# An antibody Fv against Flavobacterium micrococcal nuclease

The Fv covered a surface of micrococcal nuclease from Flavobacterium where exposed backbone and aromatic side chains lay among charged residues. Its light chain (LC) followed a loop and the adjoining helical turns, while its heavy chain (HC) covered an aromatic patch and reached the C-terminus.

Target sequence: MKKNLLLLFLVFASVVSAQEATPTIENINSFEGKTITICEKVTGVHETKGENVILNFGKAYPNNAFSIIIFKRDREKFSYNPLEFLNEKTICITGTVIMYKGKPEIVIKYESEIVIK

Starting Fv: VH: DVQLQESGPSLVKPSQTLSLTCSVTGDTKNAIGWSWIRKFPGNRLEYMGYVLTNGDTDYNPSLKSRISITRDTSKNQYYLDLNSVTTEDTATYYCANWKGSYWGQGTLVTVSA VL: DIVLTQSPATLSVTPGNSVSLSCRASQSIRSYLHWYQQKSHESPRLLIKAASTRMSGIPSRFSGSGSGTDFTLSINSVETEDFGMYFCQQGYGRIPTFGGGTKLEIK

A model of the two together, with the target as the first chain:
Amino acid sequence: MKKNLLLLFLVFASVVSAQEATPTIENINSFEGKTITICEKVTGVHETKGENVILNFGKAYPNNAFSIIIFKRDREKFSYNPLEFLNEKTICITGTVIMYKGKPEIVIKYESEIVIK
Amino acid sequence: DVQLQESGPSLVKPSQTLSLTCSVTGDTKNAIGWSWIRKFPGNRLEYMGYVLTNGDTDYNPSLKSRISITRDTSKNQYYLDLNSVTTEDTATYYCANWKGSYWGQGTLVTVSA
Amino acid sequence: DIVLTQSPATLSVTPGNSVSLSCRASQSIRSYLHWYQQKSHESPRLLIKAASTRMSGIPSRFSGSGSGTDFTLSINSVETEDFGMYFCQQGYGRIPTFGGGTKLEIK
Repeated sequence: MKKNLLLLFLVFASVVSAQEATPTIENINSFEGKTITICEKVTGVHETKGENVILNFGKAYPNNAFSIIIFKRDREKFSYNPLEFLNEKTICITGTVIMYKGKPEIVIKYESEIVIK
Repeated sequence: DVQLQESGPSLVKPSQTLSLTCSVTGDTKNAIGWSWIRKFPGNRLEYMGYVLTNGDTDYNPSLKSRISITRDTSKNQYYLDLNSVTTEDTATYYCANWKGSYWGQGTLVTVSA
Repeated sequence: DIVLTQSPATLSVTPGNSVSLSCRASQSIRSYLHWYQQKSHESPRLLIKAASTRMSGIPSRFSGSGSGTDFTLSINSVETEDFGMYFCQQGYGRIPTFGGGTKLEIK
């Protein structure tokens, strides 16, 4: 009886503990719905037909670990072209992790949400 | 706020290396990088290049063989070296933050025999 | 290289009148165009970023517009402190370039 209750508490504590880890390309899936800061190297860039900017991280597309998206209306307010400038840079991004087509994605609205490291 | 100041020689002989220092003070925690820009007689501006906070550099292709931008982050100082100068390099030299919202006062460098 | 062509080279105006300064890019630079003012014996001052975003502390009589290849800096009711050089700068490429400038002078 008591041992089974302790196992339930250990499983629950493990789930809570995983949410305290520093976000990385290896663990970002566990942060769905959370606002995080993640620092990783941009490994690819893409402009959609809608003129949105996508930055990919981890392996090359389509096997990338996550992406950020900057919608056209937001990228137009940047002081620099993120498609040109951010490729191959290591950047820290602050934003909320959502799932899009089975992959983590962060929507970026302001250039202040991106810091070059 | 950030303050920038250029320093270095005001007179350089042809074929020598022009070396300038940009000293940066104030709050730099959100800085992206630092740029060198020059203004020729006749009011033409030329963007020379930059160094980012991570040490990455990029240079104007017209200067690529002659320019080097380096840094000492412990002193918050950023350096311009321009090799093999000619009289055509006579200009006022500015340093600025990468976004261009803060500029030094500028330093006039004359290249003359 | 992305070439920026500013016109006119010199613009003479009586204080109180309004003016428009043109900057034309050799290729589309979307909205990545900045406007600087430089008065005599001063450093350049960033007025407008990203074609239309006025920097903090810049008077509301300054406004920017345009996208793609054609850009305009407008000054409504020019004041005597506005005379000087105006430069556009592109932030589209890895290395920015400047236009040749427009001198705003008293008529």

All structures and binding outcomes here came from computation, and none was measured. Numbering is sequential along each chain. Binder residues are labelled HC or LC, and unlabelled residues belong to the target.

## 1. LC Y92K

After LC Y92K, the binder showed a predicted loss in affinity relative to the starting design, which remained the baseline. In CDR-L3, the tyrosine had rested against Asn81, whereas lysine only grazed Asn81 and Glu84. The new charge apparently did not repay the lost packing.

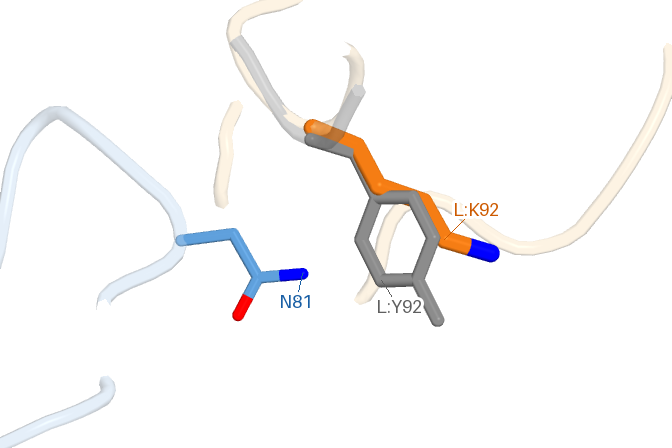
LC Y92K beside Asn81, with the old side chain gray, the new one orange and the target's residues blue. Each close-up shows one of several predicted models, with close polar atoms joined by dashes; the text follows the consensus of the predictions, so the two can differ.

## 2. LC R30K

LC R30K yielded a binder predicted to grip the target far more firmly, and it became the baseline. In CDR-L1, lysine kept arginine's salt bridges to Glu47 and Glu51, stayed against the like-charged Arg75, and gave up packing on Glu51. A smaller cationic group may have fitted better here, though such similar contacts hardly explained so large a gain.

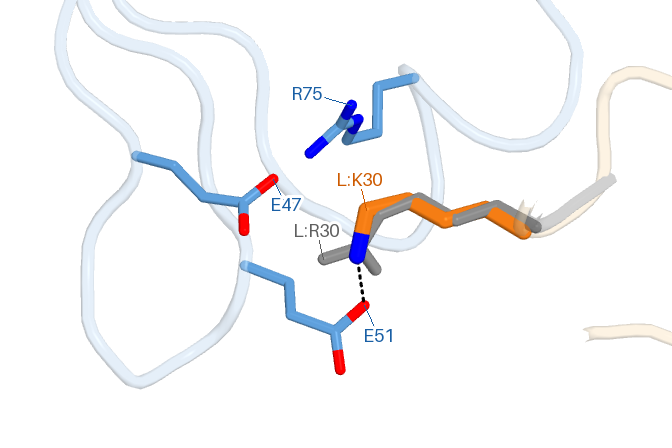
LC R30K with Glu47, Glu51 and Arg75.

## 3. LC G91A

The LC G91A mutation boosted predicted affinity and was carried forward. This CDR-L3 position kept its backbone-to-backbone hydrogen bond with Asn81 and gained no contact, while HC Ile32 came off Phe85. Replacing flexible glycine may have steadied the loop in its bound shape.

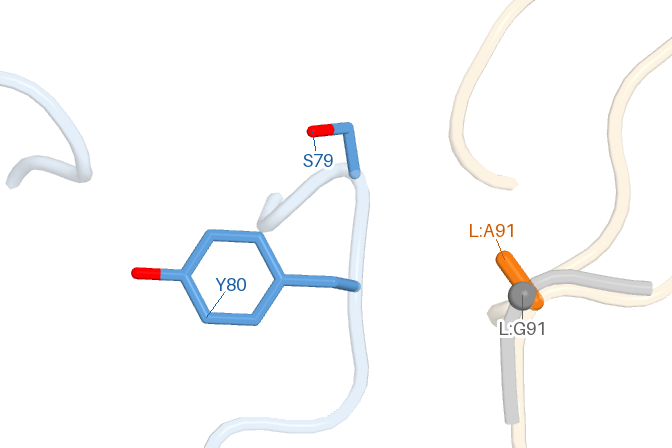
LC G91A near Ser79 and Tyr80.

## 4. LC G93P

With LC G93P, modelled affinity fell sharply, and the mutation was dropped. Glycine had only brushed Glu84, and proline made no lasting contact, but neighbouring LC Ala91 and LC Tyr92 lost their backbone hydrogen bonds to Asn81. Proline probably distorted CDR-L3, outweighing new contacts elsewhere with Glu111 and Ile116.

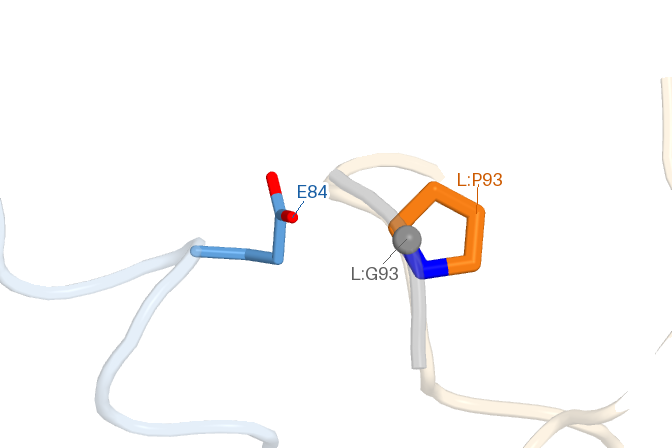
LC G93P near Glu84.

## 5. LC K30G/Y32F/A91G/R94N

After LC K30G/Y32F/A91G/R94N, the binder showed a large predicted loss in affinity, so the baseline stood. The mutations removed the charge paired with Glu47 and Glu51, the tyrosine hydroxyl near Arg75 and the arginine against Glu84, and they reversed trial 3. The variant could not be placed reliably, leaving its contacts and each mutation's share unknown.

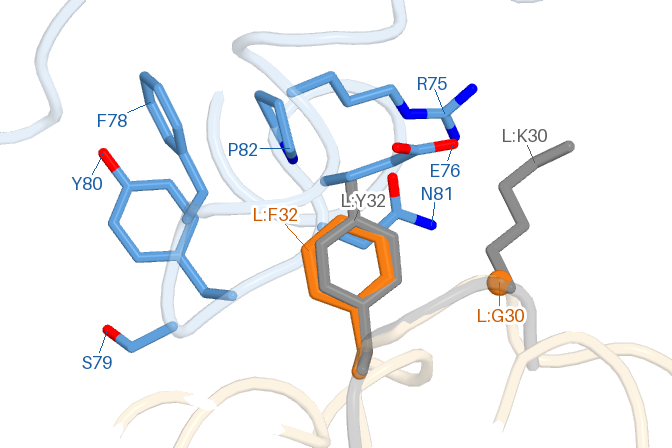
LC K30G/Y32F with the target stretch from Arg75 to Pro82.

## 6. HC L52D

HC L52D yielded a binder expected to grip less firmly than the baseline, and it was set aside. This CDR-H2 position traded packing on Phe85 for a salt bridge with Lys89, while HC Ile32 gained contact with Tyr80, Phe85 and Ile116. Stripping water from a carboxylate beside a hydrophobic patch may have cost more than the ion pair returned.

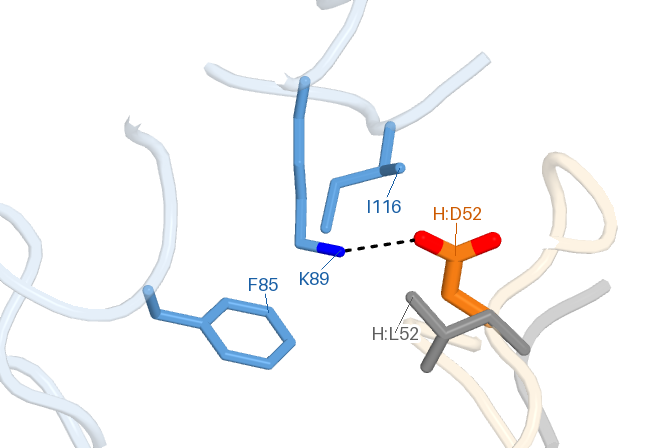
HC L52D with Phe85, Lys89 and Ile116.

## 7. LC H34R

The LC H34R mutation compromised predicted affinity and was not kept. At the end of CDR-L1, arginine preserved histidine's hydrogen bond to the Ser79 backbone but lost its packing there, and HC Tyr50 left Phe85. The compact ring seemed to suit this space better than a long, charged chain.

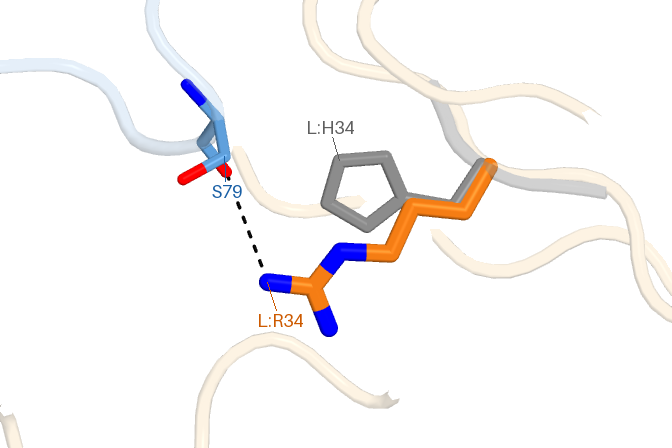
LC H34R beside Ser79.

## 8. HC K99Q and LC K30Y/A50D/G93Y

With HC K99Q and LC K30Y/A50D/G93Y, computed affinity fell steeply, and the baseline was unchanged. The replaced lysines had formed salt bridges to Glu111, Glu47 and Glu51, while LC Ala50 had lain against Lys77 and LC Gly93 had skimmed Glu84. Losing those charge pairs was a plausible cause, but no dependable bound structure emerged to support it.

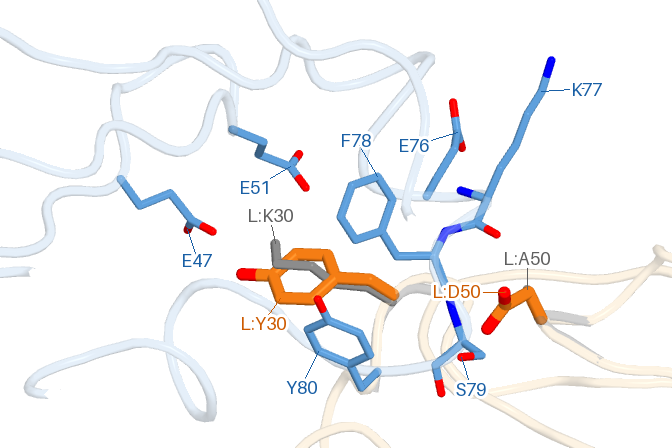
LC K30Y/A50D laid onto the earlier design's pose, with Glu47, Glu51 and Glu76 through Tyr80.

## 9. HC Y50L

After HC Y50L, predicted affinity was about level with the baseline, which was retained. Leucine in CDR-H2 packed against Phe85 as tyrosine had, suggesting that a ring was not essential. HC Leu52 left Phe85, but HC Asp58 paired with Lys89, and HC Ile32 and HC Trp98 reached Ile116.

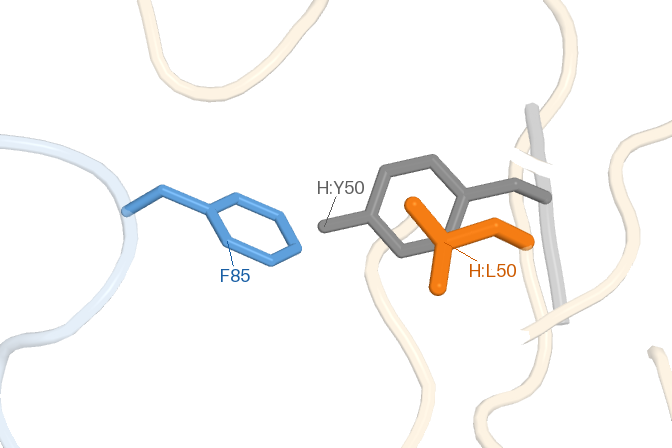
HC Y50L beside Phe85.

## 10. HC L52Q/K99R and LC S31T/Y92L

HC L52Q/K99R with LC S31T/Y92L yielded a binder predicted to grip far less firmly, and all were discarded. HC Gln52 lay against Lys89 instead of Phe85, and LC Leu92 kept the backbone hydrogen bond to Asn81 without the packing. HC Arg99 still paired with Glu111, and LC Thr31 still held Glu76. Lost packing, including that of LC Tyr32 on Phe78, may have contributed, but no mutation was isolated.

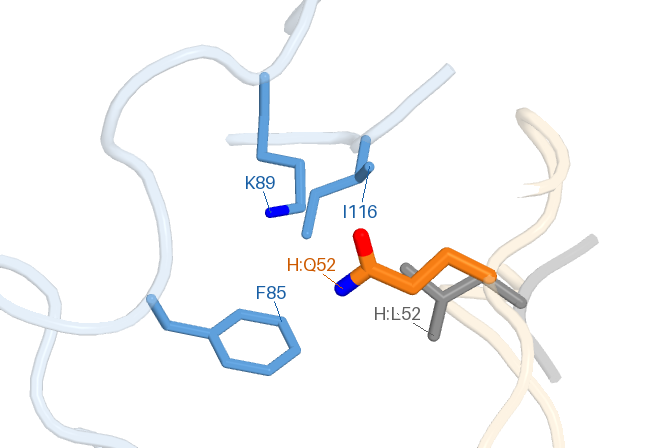
HC L52Q with Phe85, Lys89 and Ile116.

## 11. LC Y32D

The LC Y32D mutation severely compromised predicted affinity and was rejected. This CDR-L1 tyrosine had hydrogen-bonded to Arg75 and nestled among Arg75, Phe78, Tyr80, Asn81 and Pro82. The variant's binding geometry was uncertain, but a small, charged aspartate presumably could not fill the ring's place.

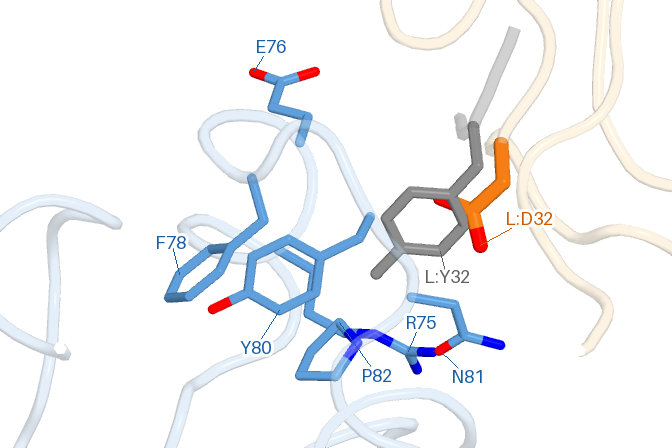
LC Y32D among Arg75, Glu76, Phe78, Tyr80, Asn81 and Pro82.

## 12. HC T53V

With HC T53V, modelled affinity stayed about where it was, and the baseline kept threonine. Both similarly shaped side chains only grazed Ile116 from CDR-H2, so the hydroxyl appeared to contribute little.

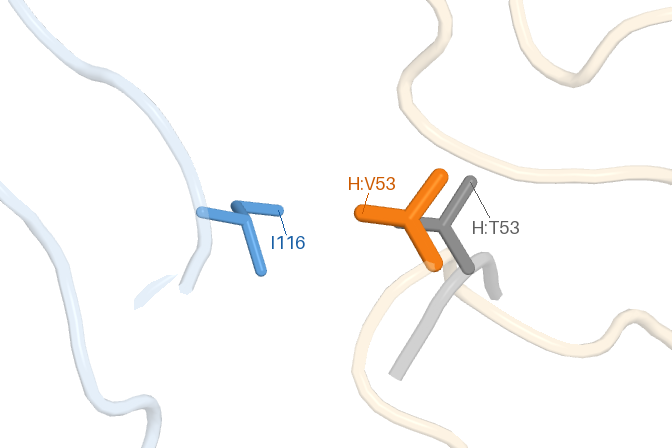
HC T53V near Ile116.

## 13. HC I32V/W98N and LC Y92F/R94P

After HC I32V/W98N and LC Y92F/R94P, the binder showed a large computed loss in affinity and was not pursued. HC Trp98 had covered Tyr80 and Phe85, whereas asparagine scarcely reached Phe85, and LC Pro94 lost most of arginine's contact with Glu84. LC Phe92 kept the Asn81 contacts, and HC Val32 gained Phe85. Poorer hydrophobic cover or a proline-constrained CDR-L3 could have been responsible.

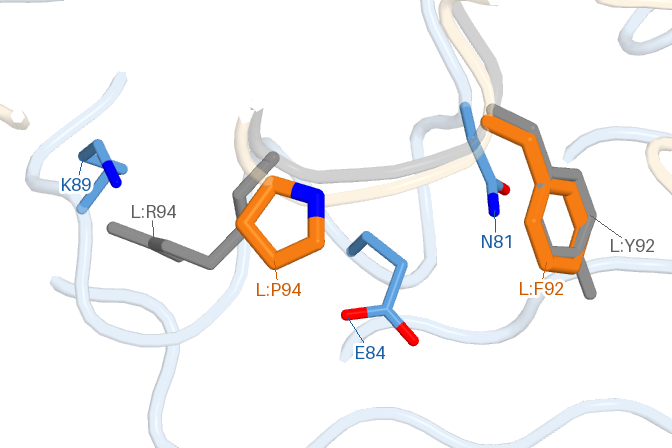
LC Y92F/R94P with Asn81, Glu84 and Lys89.

## 14. HC Y50T/N54S and LC Y32N/R94G

HC Y50T/N54S with LC Y32N/R94G yielded a binder expected to hold far less firmly, leaving the baseline in place. The replaced HC residues had contacted Phe85 and Lys117, and the LC residues the Arg75 to Pro82 stretch and Glu84. No trustworthy complex was obtained. Removing the LC Tyr32 ring echoed trial 11, though the other mutations may also have mattered.

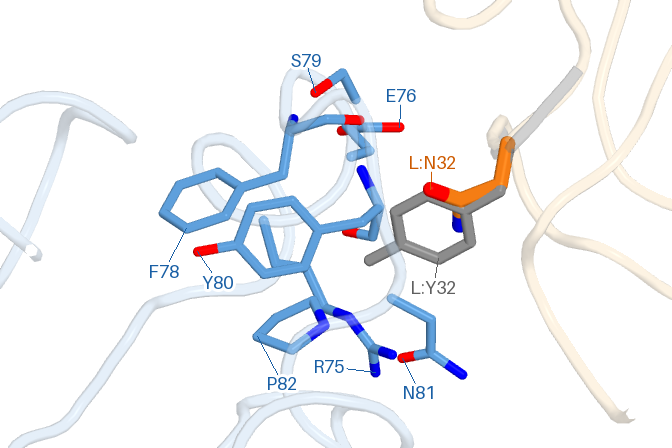
LC Y32N laid onto the earlier design's pose, with Arg75 through Pro82.

## 15. HC A31I/T53N/W98V/K99R

The HC A31I/T53N/W98V/K99R mutations boosted predicted affinity and entered the baseline together. HC Asn53 hydrogen-bonded to the Ile116 backbone and packed against Ile116 and Lys117, while HC Asn54 loosened its hold on Lys117. In CDR-H3, HC Val98 kept Phe85 but lost Tyr80, and HC Arg99 added packing to the Glu111 salt bridge. HC position 31 made no steady contact before or after, but HC Ile32 and HC Leu52 settled onto Ile116. Closer engagement of the target's C-terminus may have helped, although no single mutation could be credited.

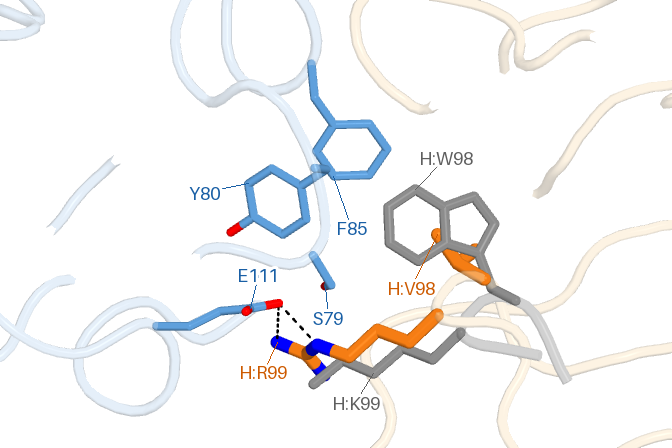
HC W98V/K99R with Ser79, Tyr80, Phe85 and Glu111.

## 16. HC D56N and LC H34Q/A50Y/R94H

With HC D56N and LC H34Q/A50Y/R94H, predicted affinity fell far, and the set was dropped. HC Asn56 preserved the contacts with Lys89 and Thr90. However, LC Gln34 lost Ser79, LC Tyr50 met Glu76 instead of Lys77, and LC His94 touched Glu84 without arginine's hydrogen bonds to the Glu84 and Asn87 backbone. HC Asn53 also let go of the C-terminus, so several losses probably added up.

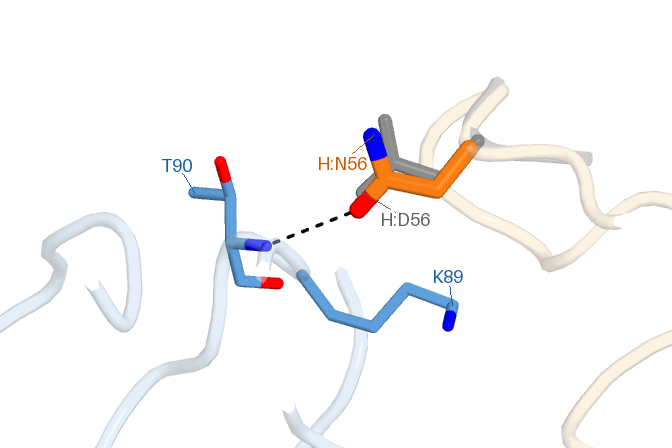
HC D56N with Lys89 and Thr90.

## 17. LC Y32F

After LC Y32F, the binder showed near parity in predicted affinity with the baseline, which kept tyrosine. Phenylalanine lost the hydrogen bonds to Arg75 but retained all the packing. Together with trial 11, this suggested that the ring mattered much more than its hydroxyl.

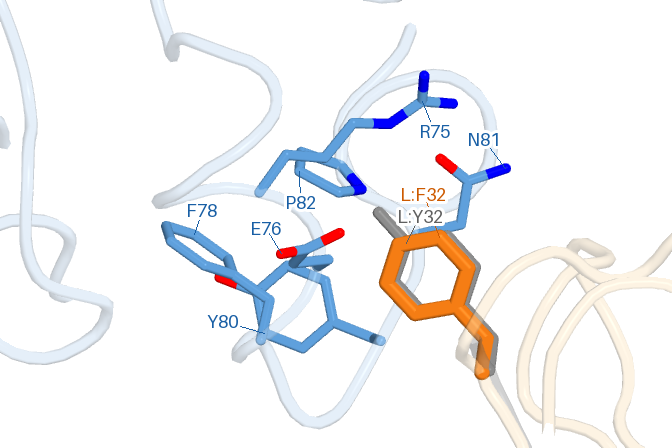
LC Y32F among Arg75, Glu76, Phe78, Tyr80, Asn81 and Pro82.

## 18. LC A91H

LC A91H yielded a binder modelled to grip about as firmly as the baseline, and alanine stayed. Histidine kept the backbone hydrogen bond with Asn81 and added packing on Tyr80 and Phe85 without evident benefit. This fitted the idea that loop restraint mattered more here than side-chain contact.

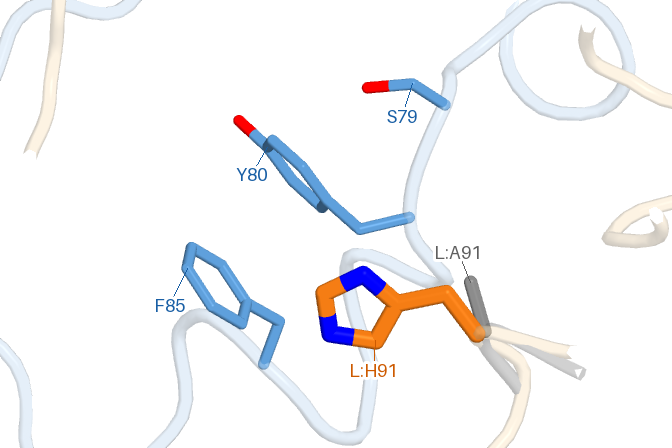
LC A91H with Ser79, Tyr80 and Phe85.

## The final design and what the predictions favored

The best design came from trial 15. It carried HC A31I/T53N/W98V/K99R and LC R30K/G91A, and was predicted to bind far better than the start, through a confidently modelled interface.

Final Fv: VH: DVQLQESGPSLVKPSQTLSLTCSVTGDTKNIIGWSWIRKFPGNRLEYMGYVLNNGDTDYNPSLKSRISITRDTSKNQYYLDLNSVTTEDTATYYCANVRGSYWGQGTLVTVSA VL: DIVLTQSPATLSVTPGNSVSLSCRASQSIKSYLHWYQQKSHESPRLLIKAASTRMSGIPSRFSGSGSGTDFTLSINSVETEDFGMYFCQQAYGRIPTFGGGTKLEIK

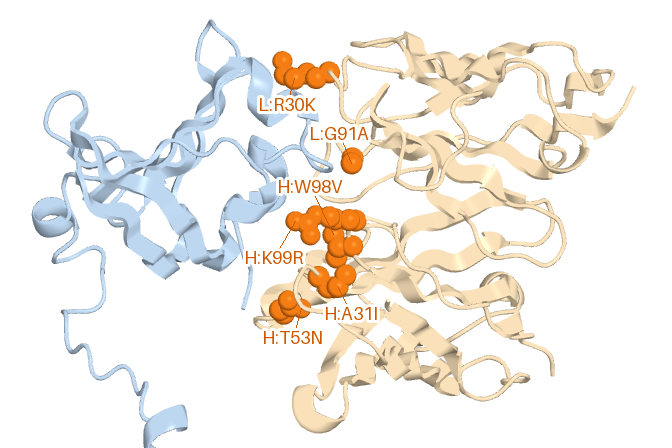
The whole final complex, with the target pale blue, the binder pale orange and side chains that differ from the start as orange spheres.

On the LC, the predictions favored an aromatic ring at position 32 against the Arg75 to Pro82 stretch, lysine over arginine at 30 facing Glu47 and Glu51, and histidine at 34 on Ser79. They also favored a CDR-L3 whose backbone could bond to Asn81, with alanine or histidine at LC 91, tyrosine over lysine at LC 92 and glycine over proline at LC 93. LC Ala50 and LC Arg94 were replaced only within losing combinations, so the case for keeping them was tentative.

On the HC, the predictions favored hydrophobic side chains at positions 32, 50, 52 and 98 around Phe85, a cation at 99 for Glu111, and polar CDR-H2 residues reaching Lys89, Thr90 and the C-terminal backbone, though much of that evidence came from combined mutations. The clearest things to avoid were aspartate at LC 32 or HC 52, long cationic side chains at LC 34 or LC 92, and proline at LC 93.